Nanobody variants against the molybdopterin synthase sulfur carrier subunit

The binder covers a patch of beta strands and neighbouring loops on the molybdopterin synthase sulfur carrier subunit from leotiomyceta. This surface mixes aromatic and aliphatic side chains with polar and acidic ones.

Target sequence: MSTFQIHYFSSASAYTHKQTESLPAPLPLSALFDTLDARYPGIRARILASCGVSLGDEYVDVEADAERVIEAGDEVAIIPPVSSG

Starting nanobody (VHH) sequence: EVQLVESGGGLVQPGGSLRLSCAASGFTSSTIVMSWVRQAPGKGLEWVATILLKLGVPDYVDSVQGRFTISRDNAKKSLYLQMNSLRAEDTAVYYCAREEATDGSVEEIYPKRGQGTLVTVSS

Here is the predicted structure of the unmutated complex.
Amino acid sequence: MSTFQIHYFSSASAYTHKQTESLPAPLPLSALFDTLDARYPGIRARILASCGVSLGDEYVDVEADAERVIEAGDEVAIIPPVSSG
Amino acid sequence: EVQLVESGGGLVQPGGSLRLSCAASGFTSSTIVMSWVRQAPGKGLEWVATILLKLGVPDYVDSVQGRFTISRDNAKKSLYLQMNSLRAEDTAVYYCAREEATDGSVEEIYPKRGQGTLVTVSS
Repeated sequence: MSTFQIHYFSSASAYTHKQTESLPAPLPLSALFDTLDARYPGIRARILASCGVSLGDEYVDVEADAERVIEAGDEVAIIPPVSSG
Repeated sequence: EVQLVESGGGLVQPGGSLRLSCAASGFTSSTIVMSWVRQAPGKGLEWVATILLKLGVPDYVDSVQGRFTISRDNAKKSLYLQMNSLRAEDTAVYYCAREEATDGSVEEIYPKRGQGTLVTVSS
């Protein structure tokens, strides 16, 4: 079974009640927010709209980098704004 | 083989401060996150803080937010936890840890830990 690892920071961790979890890979980066909202209803509007996202050790933009695919073994972080806490 | 060695623990009064260190070999090029976890006497393992190593983004459990600061020195391959305003409930063995790629309990997420360093907060 192919998976990637996602890390939830700050208010994203509070919303999901998890620090990290494995999700099925591959997953298009453009589908990430909808996938998370299906698992955690409301997260897209309440948390993800203001979040940075990293793939590996770089920030990415889920709209501008929509062609990218999260592959098995990749790591993703959901990073809400620090000052918003 | 990866080695994690924690240090800096001790006995302090409530309101006191300690700085924990973790020497970590072999992690920096492929490791994305590092964490501090703790285990109070007779309790399960509790997540405390995580840092994204390259981006420097920290995260904390609510009970320590504003009191603890996680940081790292990439050149020294070291992880730190500055603990201020310590409370009795912070008494625990503190471990630095690497996440495994899995879901589960804190023990399943953080199976690779050092020997730990004891922090006792007592009047």

Every structure and change in binding described here is computed, with nothing measured. Numbering is sequential along each chain and follows no antibody scheme. Target residues are marked as such, and all others belong to the binder. Each design is made from and compared with the running best, initially the starting sequence.

Design 1. L52->Y + E99->T. In CDR2, L52 rests against target F9, A77 and I79, while E99 in CDR3 hydrogen-bonds to target H7 and touches target T20. The pair is predicted to be harmful and is dropped. No reliable complex emerges, though tyrosine may fit the leucine's hydrophobic site poorly.

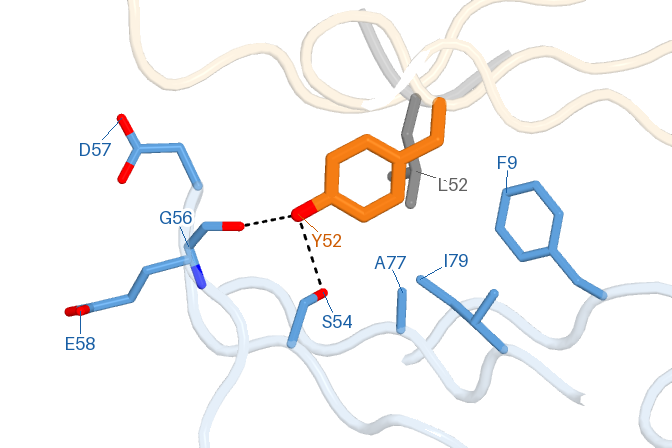
L52->Y near target F9, A77 and I79, with the old side chain gray, the new one orange and target residues blue. Only one of the repeated predictions is pictured each time, with dashes for its possible hydrogen bonds; the text counts only contacts that most of the models share.

Design 2. L55->Y + E99->H. L55 in CDR2 lies against target Y59, and E99 bonds to target H7. These mutations are predicted to be harmless but bring no gain, so the running best stays. Y55 keeps the contact and hydrogen-bonds to the target D57 backbone. H99 meets target Q5 and H7 and bonds to target E75. Lost packing at L52 and V57 may offset these additions.

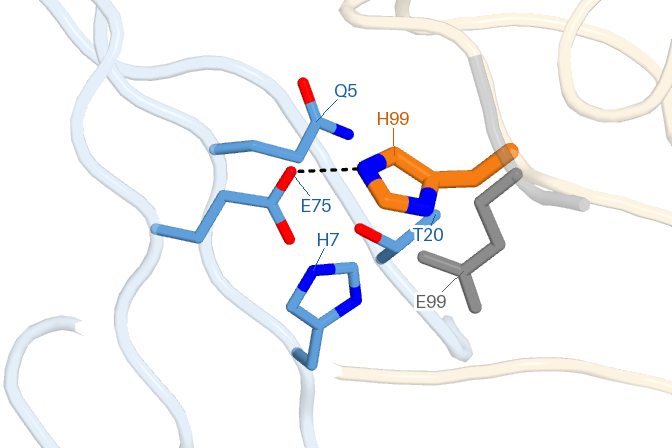
E99->H among target Q5, H7, T20 and E75.

Design 3. D59->M + E100->A. D59 in CDR2 touches target F9 and hydrogen-bonds to the target S10 backbone, while E100 in CDR3 grazes target Q5. The variant is expected to be a weaker binder and is set aside. Its placement is uncertain, but methionine probably cannot replace the aspartate's hydrogen bond.

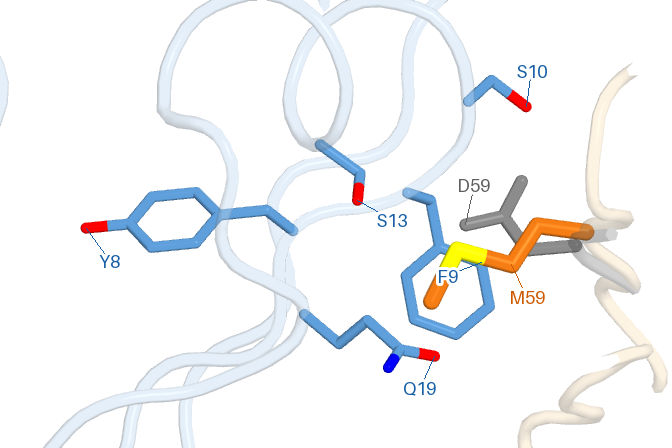
D59->M beside target Y8, F9 and S10.

Design 4. L52->F + D103->K. L52 sits on the hydrophobic patch around target F9. D103 in CDR3 bonds to the target S22 backbone, close to the like charge of target E21. A much weaker binder is expected, and neither mutation is kept. Without a dependable structure, one can only infer that any charge relief is outweighed by a poorly fitting ring or a lost bond.

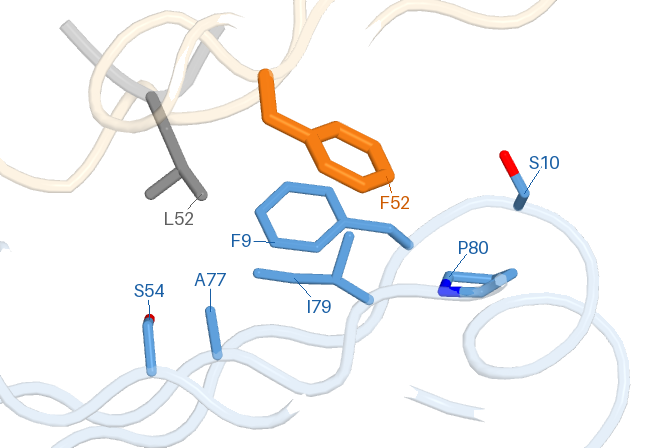
L52->F near target F9, A77 and I79.

Design 5. L55->F + D59->S. L55 contacts target Y59, and D59 holds the target S10 backbone. The combination is predicted to be very harmful and is dropped. The binder has no well-defined position. Since design 2 tolerates a ring at 55, suspicion falls on serine, which may be too short to preserve the bond.

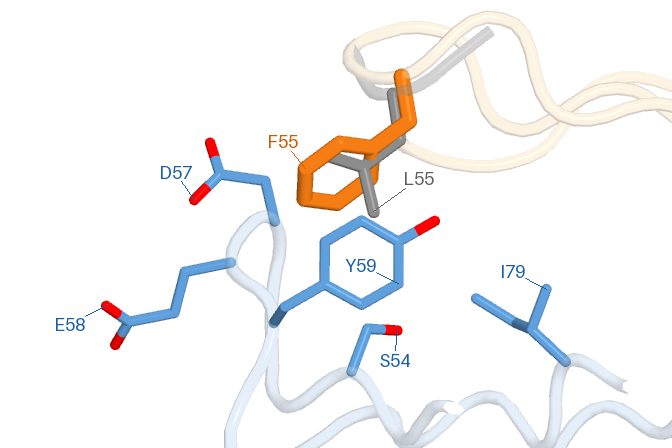
L55->F laid onto the earlier design's pose, near target D57, E58 and Y59.

Design 6. V33->H + D59->S. V33 in CDR1 leans on target H7, while D59 meets target F9 and S10. This design is expected to be a much weaker binder, leaving the running best unchanged. Its contacts cannot be assigned, but crowding at 33 and a lost carboxylate at 59 are both plausible causes.

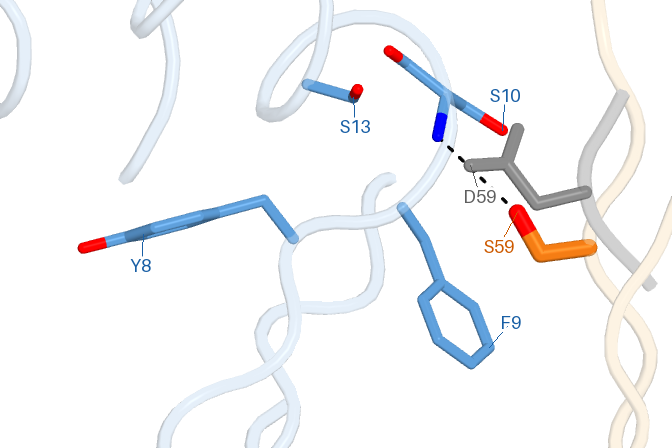
D59->S beside target F9, S10 and S13.

Design 7. I32->V + A101->Q. I32 in CDR1 contacts target E75, and A101 in CDR3 only brushes target Q5 and S22. The pair is predicted to be helpful and becomes the running best. V32 touches target G56 as well as target E75. Q101 lies against target Q5 and hydrogen-bonds to the target G73 backbone. Glutamine's reach may contribute, although its effect cannot be separated from valine's.

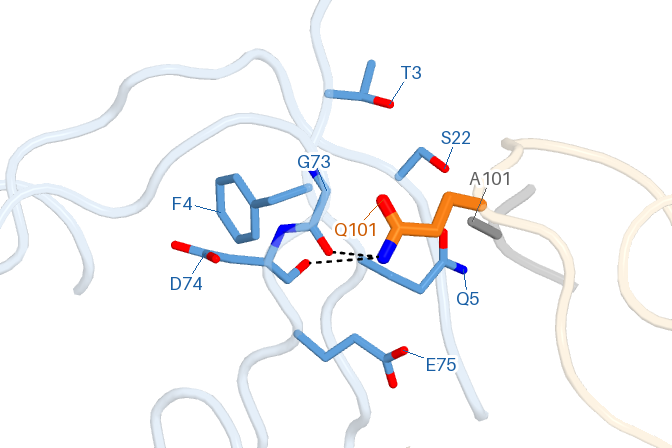
A101->Q near target Q5, S22 and G73.

Design 8. P58->W + E99->P. P58 in CDR2 grazes target F9. E99 bonds to target H7 and T20 but sits near the negative charge of target E75. A stronger binder is expected, and both mutations carry forward. W58 makes only light contact with target F9 and S83, as does P99 with target H7, while T50 now reaches target F9. Removing charge repulsion may repay the lost hydrogen bonds.

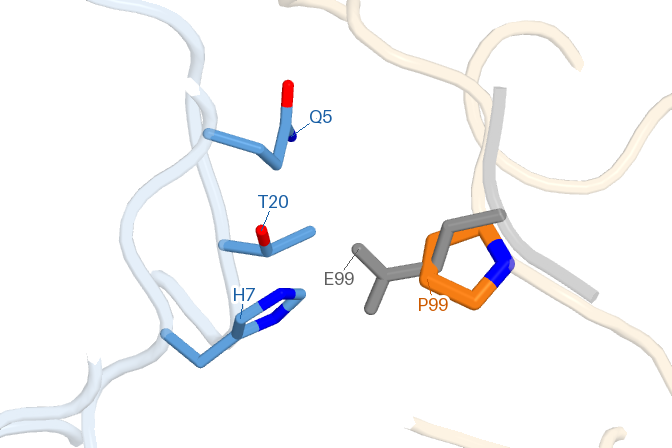
E99->P near target Q5, H7 and T20.

Design 9. V33->W + V57->I. V33 touches target H7, and V57 in CDR2 nestles among target F9, I79 and S83. Together the mutations are predicted to be very harmful and are discarded. No trustworthy arrangement is found. Both add bulk where contact already exists, so crowding is a likely cause.

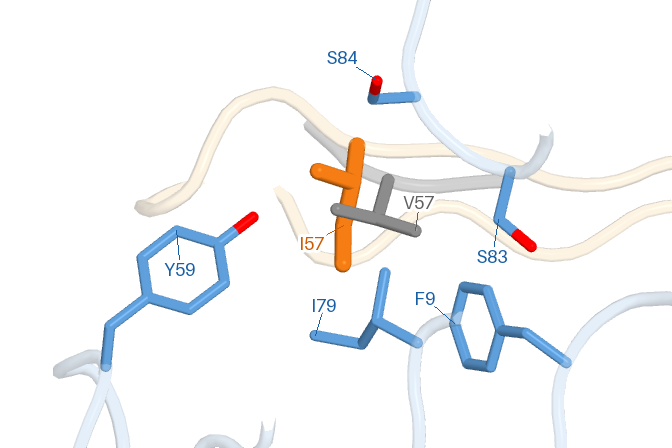
V57->I among target F9, I79 and S83.

Design 10. L52->I + E100->Q. L52 contacts target F9 and A77, while E100 skims target Q5. The result is expected to be a weaker binder and is not retained. I52 keeps target F9 but loses target A77, Q100 stays marginal, and W58 gains target G85. Isoleucine's branching may suit this site less well than leucine's.

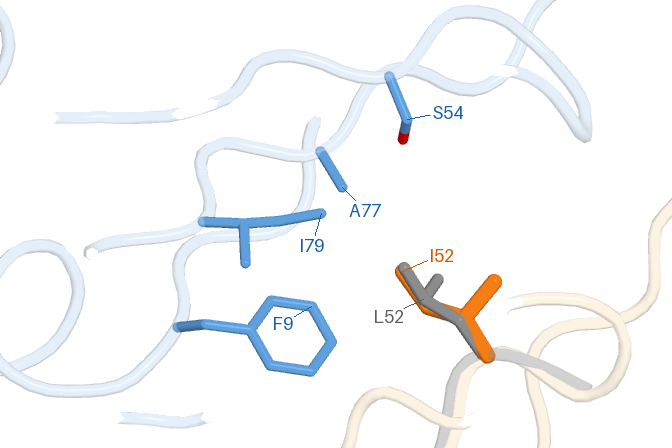
L52->I near target F9, A77 and I79.

Design 11. W58->H + D59->Y. W58 brushes target F9 and S83, and D59 bonds to the target S10 backbone. This change is predicted to be very harmful and is dropped. H58 makes no lasting contact. The binder's Y59 touches target F9, S10 and V82 but bonds to the target P80 backbone instead. The new contacts apparently cannot replace what the old residues supply.

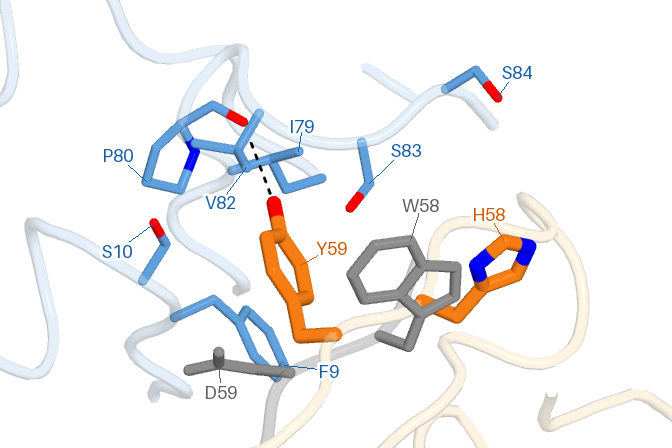
W58->H + D59->Y near target F9, S10, P80 and V82.

Design 12. R98->Y + Q101->S. R98 in CDR3 forms a salt bridge with target E75, and Q101 bonds to the backbone of target Q5 and G73. A weaker binder is expected, so the running best stands. Y98 has no stable partner, while S101 bonds to target Q5 and S22. Losing the charge pair may explain part of the cost.

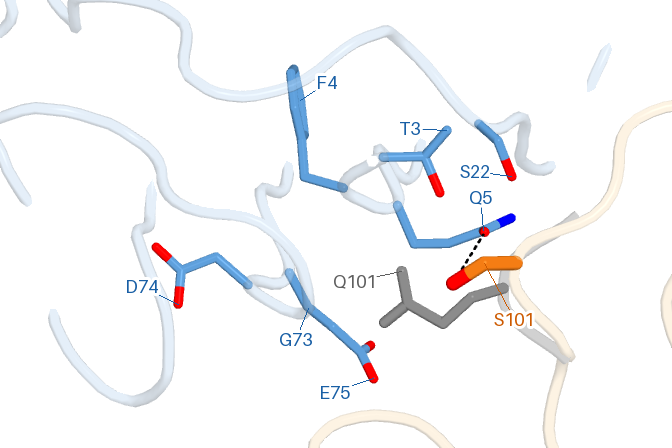
Q101->S near target Q5, S22 and G73.

Design 13. V33->L + W58->P. V33 rests on target H7, and W58 lightly meets target F9 and S83. The pair is predicted to be harmless, with no advantage, and is not adopted. L33 retains target H7 and P58 grazes target F9. New hydrogen bonds from Q101 to target E75 and Y110 to target Q19 bring no evident net benefit.

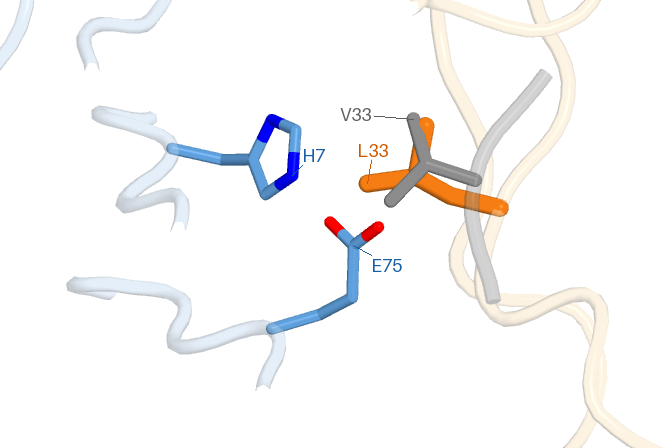
V33->L beside target H7 and E75.

Design 14. L52->I + T102->F. L52 touches target F9 and A77, and the backbone of T102 in CDR3 bonds to target Q5. This variant is expected to be a much weaker binder and is discarded. Its geometry is unresolved. The loss exceeds that of design 10, which shares I52, suggesting an added cost from phenylalanine.

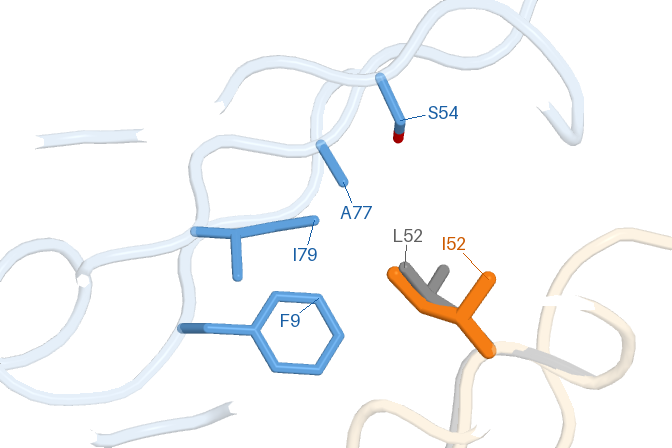
L52->I with target F9, S54, A77 and I79.

Design 15. L55->N + W58->F. L55 lies along target D57 and Y59, while W58 skims target F9 and S83. The mutations are predicted to be very harmful, and neither stays. No convincing complex forms in the model. Polar asparagine may be a poor substitute for leucine against the target's tyrosine ring.

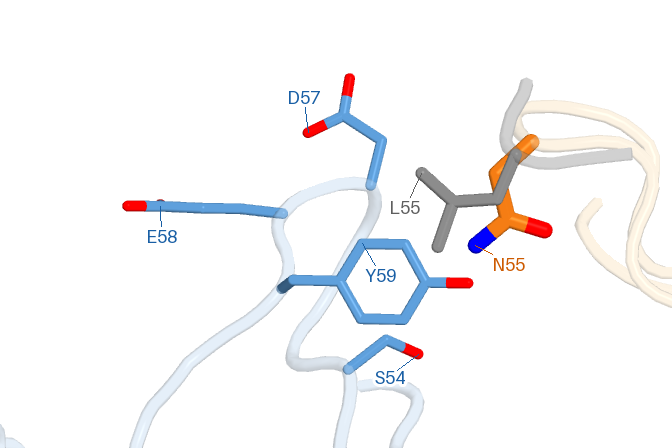
L55->N near target D57, E58 and Y59.

Design 16. L55->G + Q101->S. L55 covers target D57 and Y59, and Q101 engages target Q5 and G73. A much weaker binder is expected, and the running best holds. The binding mode is uncertain, but glycine removes the side chain at 55 and may also loosen CDR2.

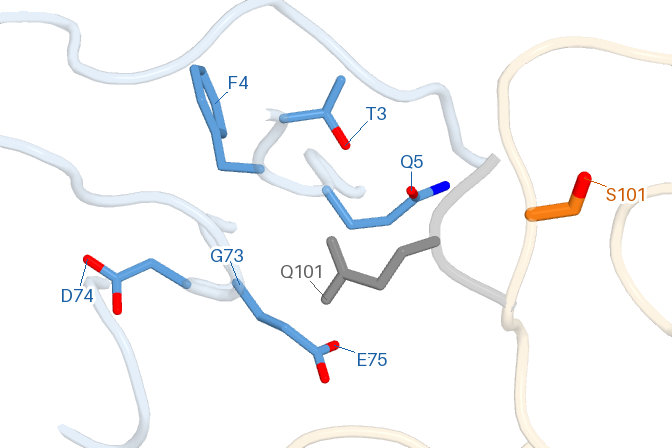
Q101->S laid onto the earlier design's pose, near target Q5 and G73.

Design 17. T50->M + L52->K. Both CDR2 residues touch target F9, and L52 also reaches target A77. The pair is predicted to be harmful and is left behind. M50 contacts target F9 and Q19. K52 keeps target A77 and bonds to the target G56 backbone but leaves target F9, suggesting that a charge suits this hydrophobic patch poorly.

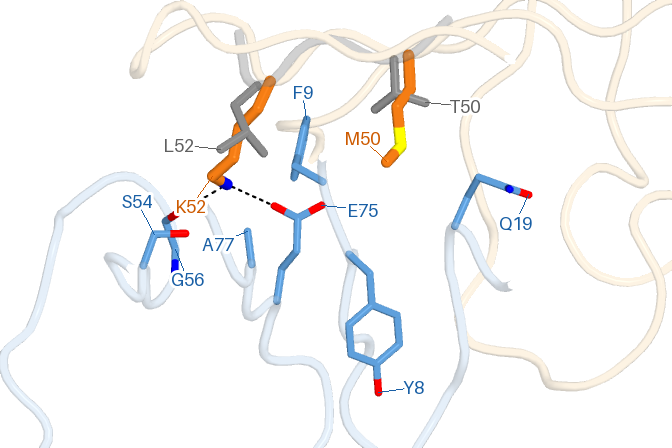
T50->M + L52->K near target F9, Q19, G56 and A77.

Design 18. V33->A + Q101->A. V33 contacts target H7, and Q101 bonds to the backbone of target Q5 and G73. The design is expected to be a stronger binder and becomes the running best. A33 only brushes target H7 and E75, while A101 rests on target Q5 without glutamine's bonds. W58 gains target S84 and G85, and the P99 backbone bonds to target Q5, though T50, L52 and T102 lose contacts. Smaller side chains may let the loops settle differently.

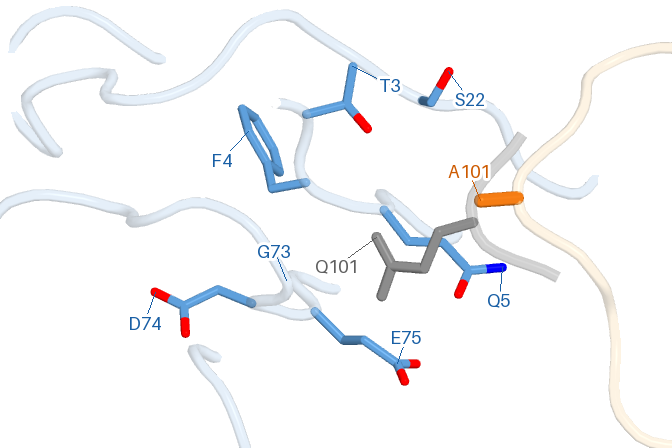
Q101->A near target Q5, S22 and G73.

Design 19. V32->D + Y110->K. V32 sits against target E75, and Y110 in CDR3 hydrogen-bonds to target Q19. The change is predicted to be very harmful and is dropped. The binder shifts, leaving D32 scarcely in reach of target E75 and K110 without a steady partner. Repulsion between the acids and the lost hydrogen bond may both contribute.

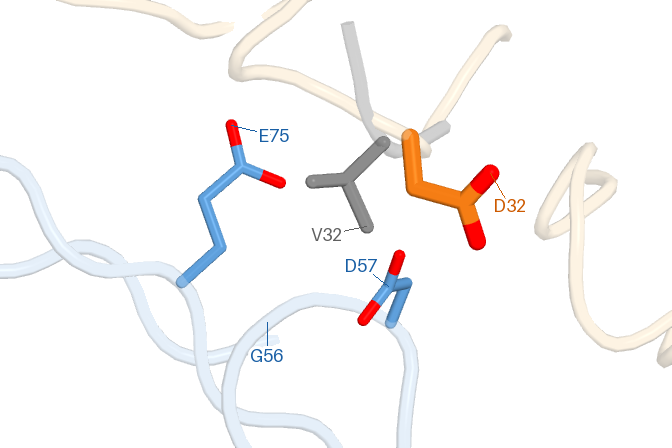
V32->D near target G56, D57 and E75.

The overall best is design 18, which differs from the start by I32->V + V33->A + P58->W + E99->P. It is expected to be a much stronger binder than the starting nanobody, and its interface is predicted with moderate confidence.

Final sequence: EVQLVESGGGLVQPGGSLRLSCAASGFTSSTVAMSWVRQAPGKGLEWVATILLKLGVWDYVDSVQGRFTISRDNAKKSLYLQMNSLRAEDTAVYYCARPEATDGSVEEIYPKRGQGTLVTVSS

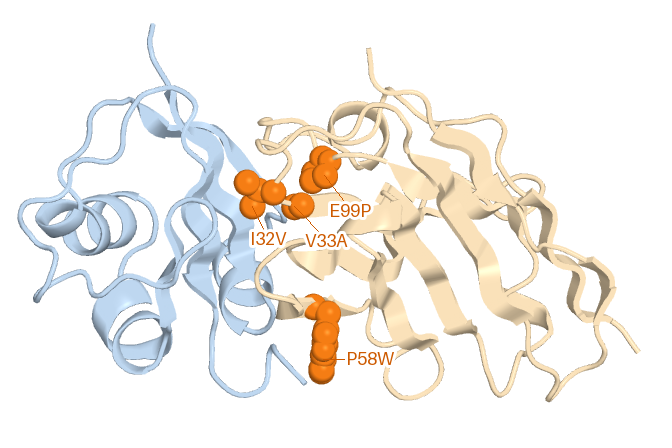
The whole final complex, with the target pale blue, the binder pale orange and side chains that differ from the start as orange spheres.

Because the mutations come in pairs, preferences at single positions remain inferences. In CDR2, the predictions favor L52 and V57 against target F9, with D59 bonding to the target S10 backbone. Position 55 suits leucine, or possibly tyrosine, against target Y59. W58 lies along target S83 to G85, although proline is tolerated there in one pairing.

Around this core, the favored model pairs K54 with target D57, R98 with target E75 and D103 with target K18, while Y110 bonds to target Q19. Compact, uncharged residues do well together at 32, 33, 99 and 101, with the CDR3 backbone bonding to target Q5. The predictions argue against replacing L52 or D59, placing a ring at 33 or 102, shrinking 55 to glycine or asparagine, and setting an acid beside target E75.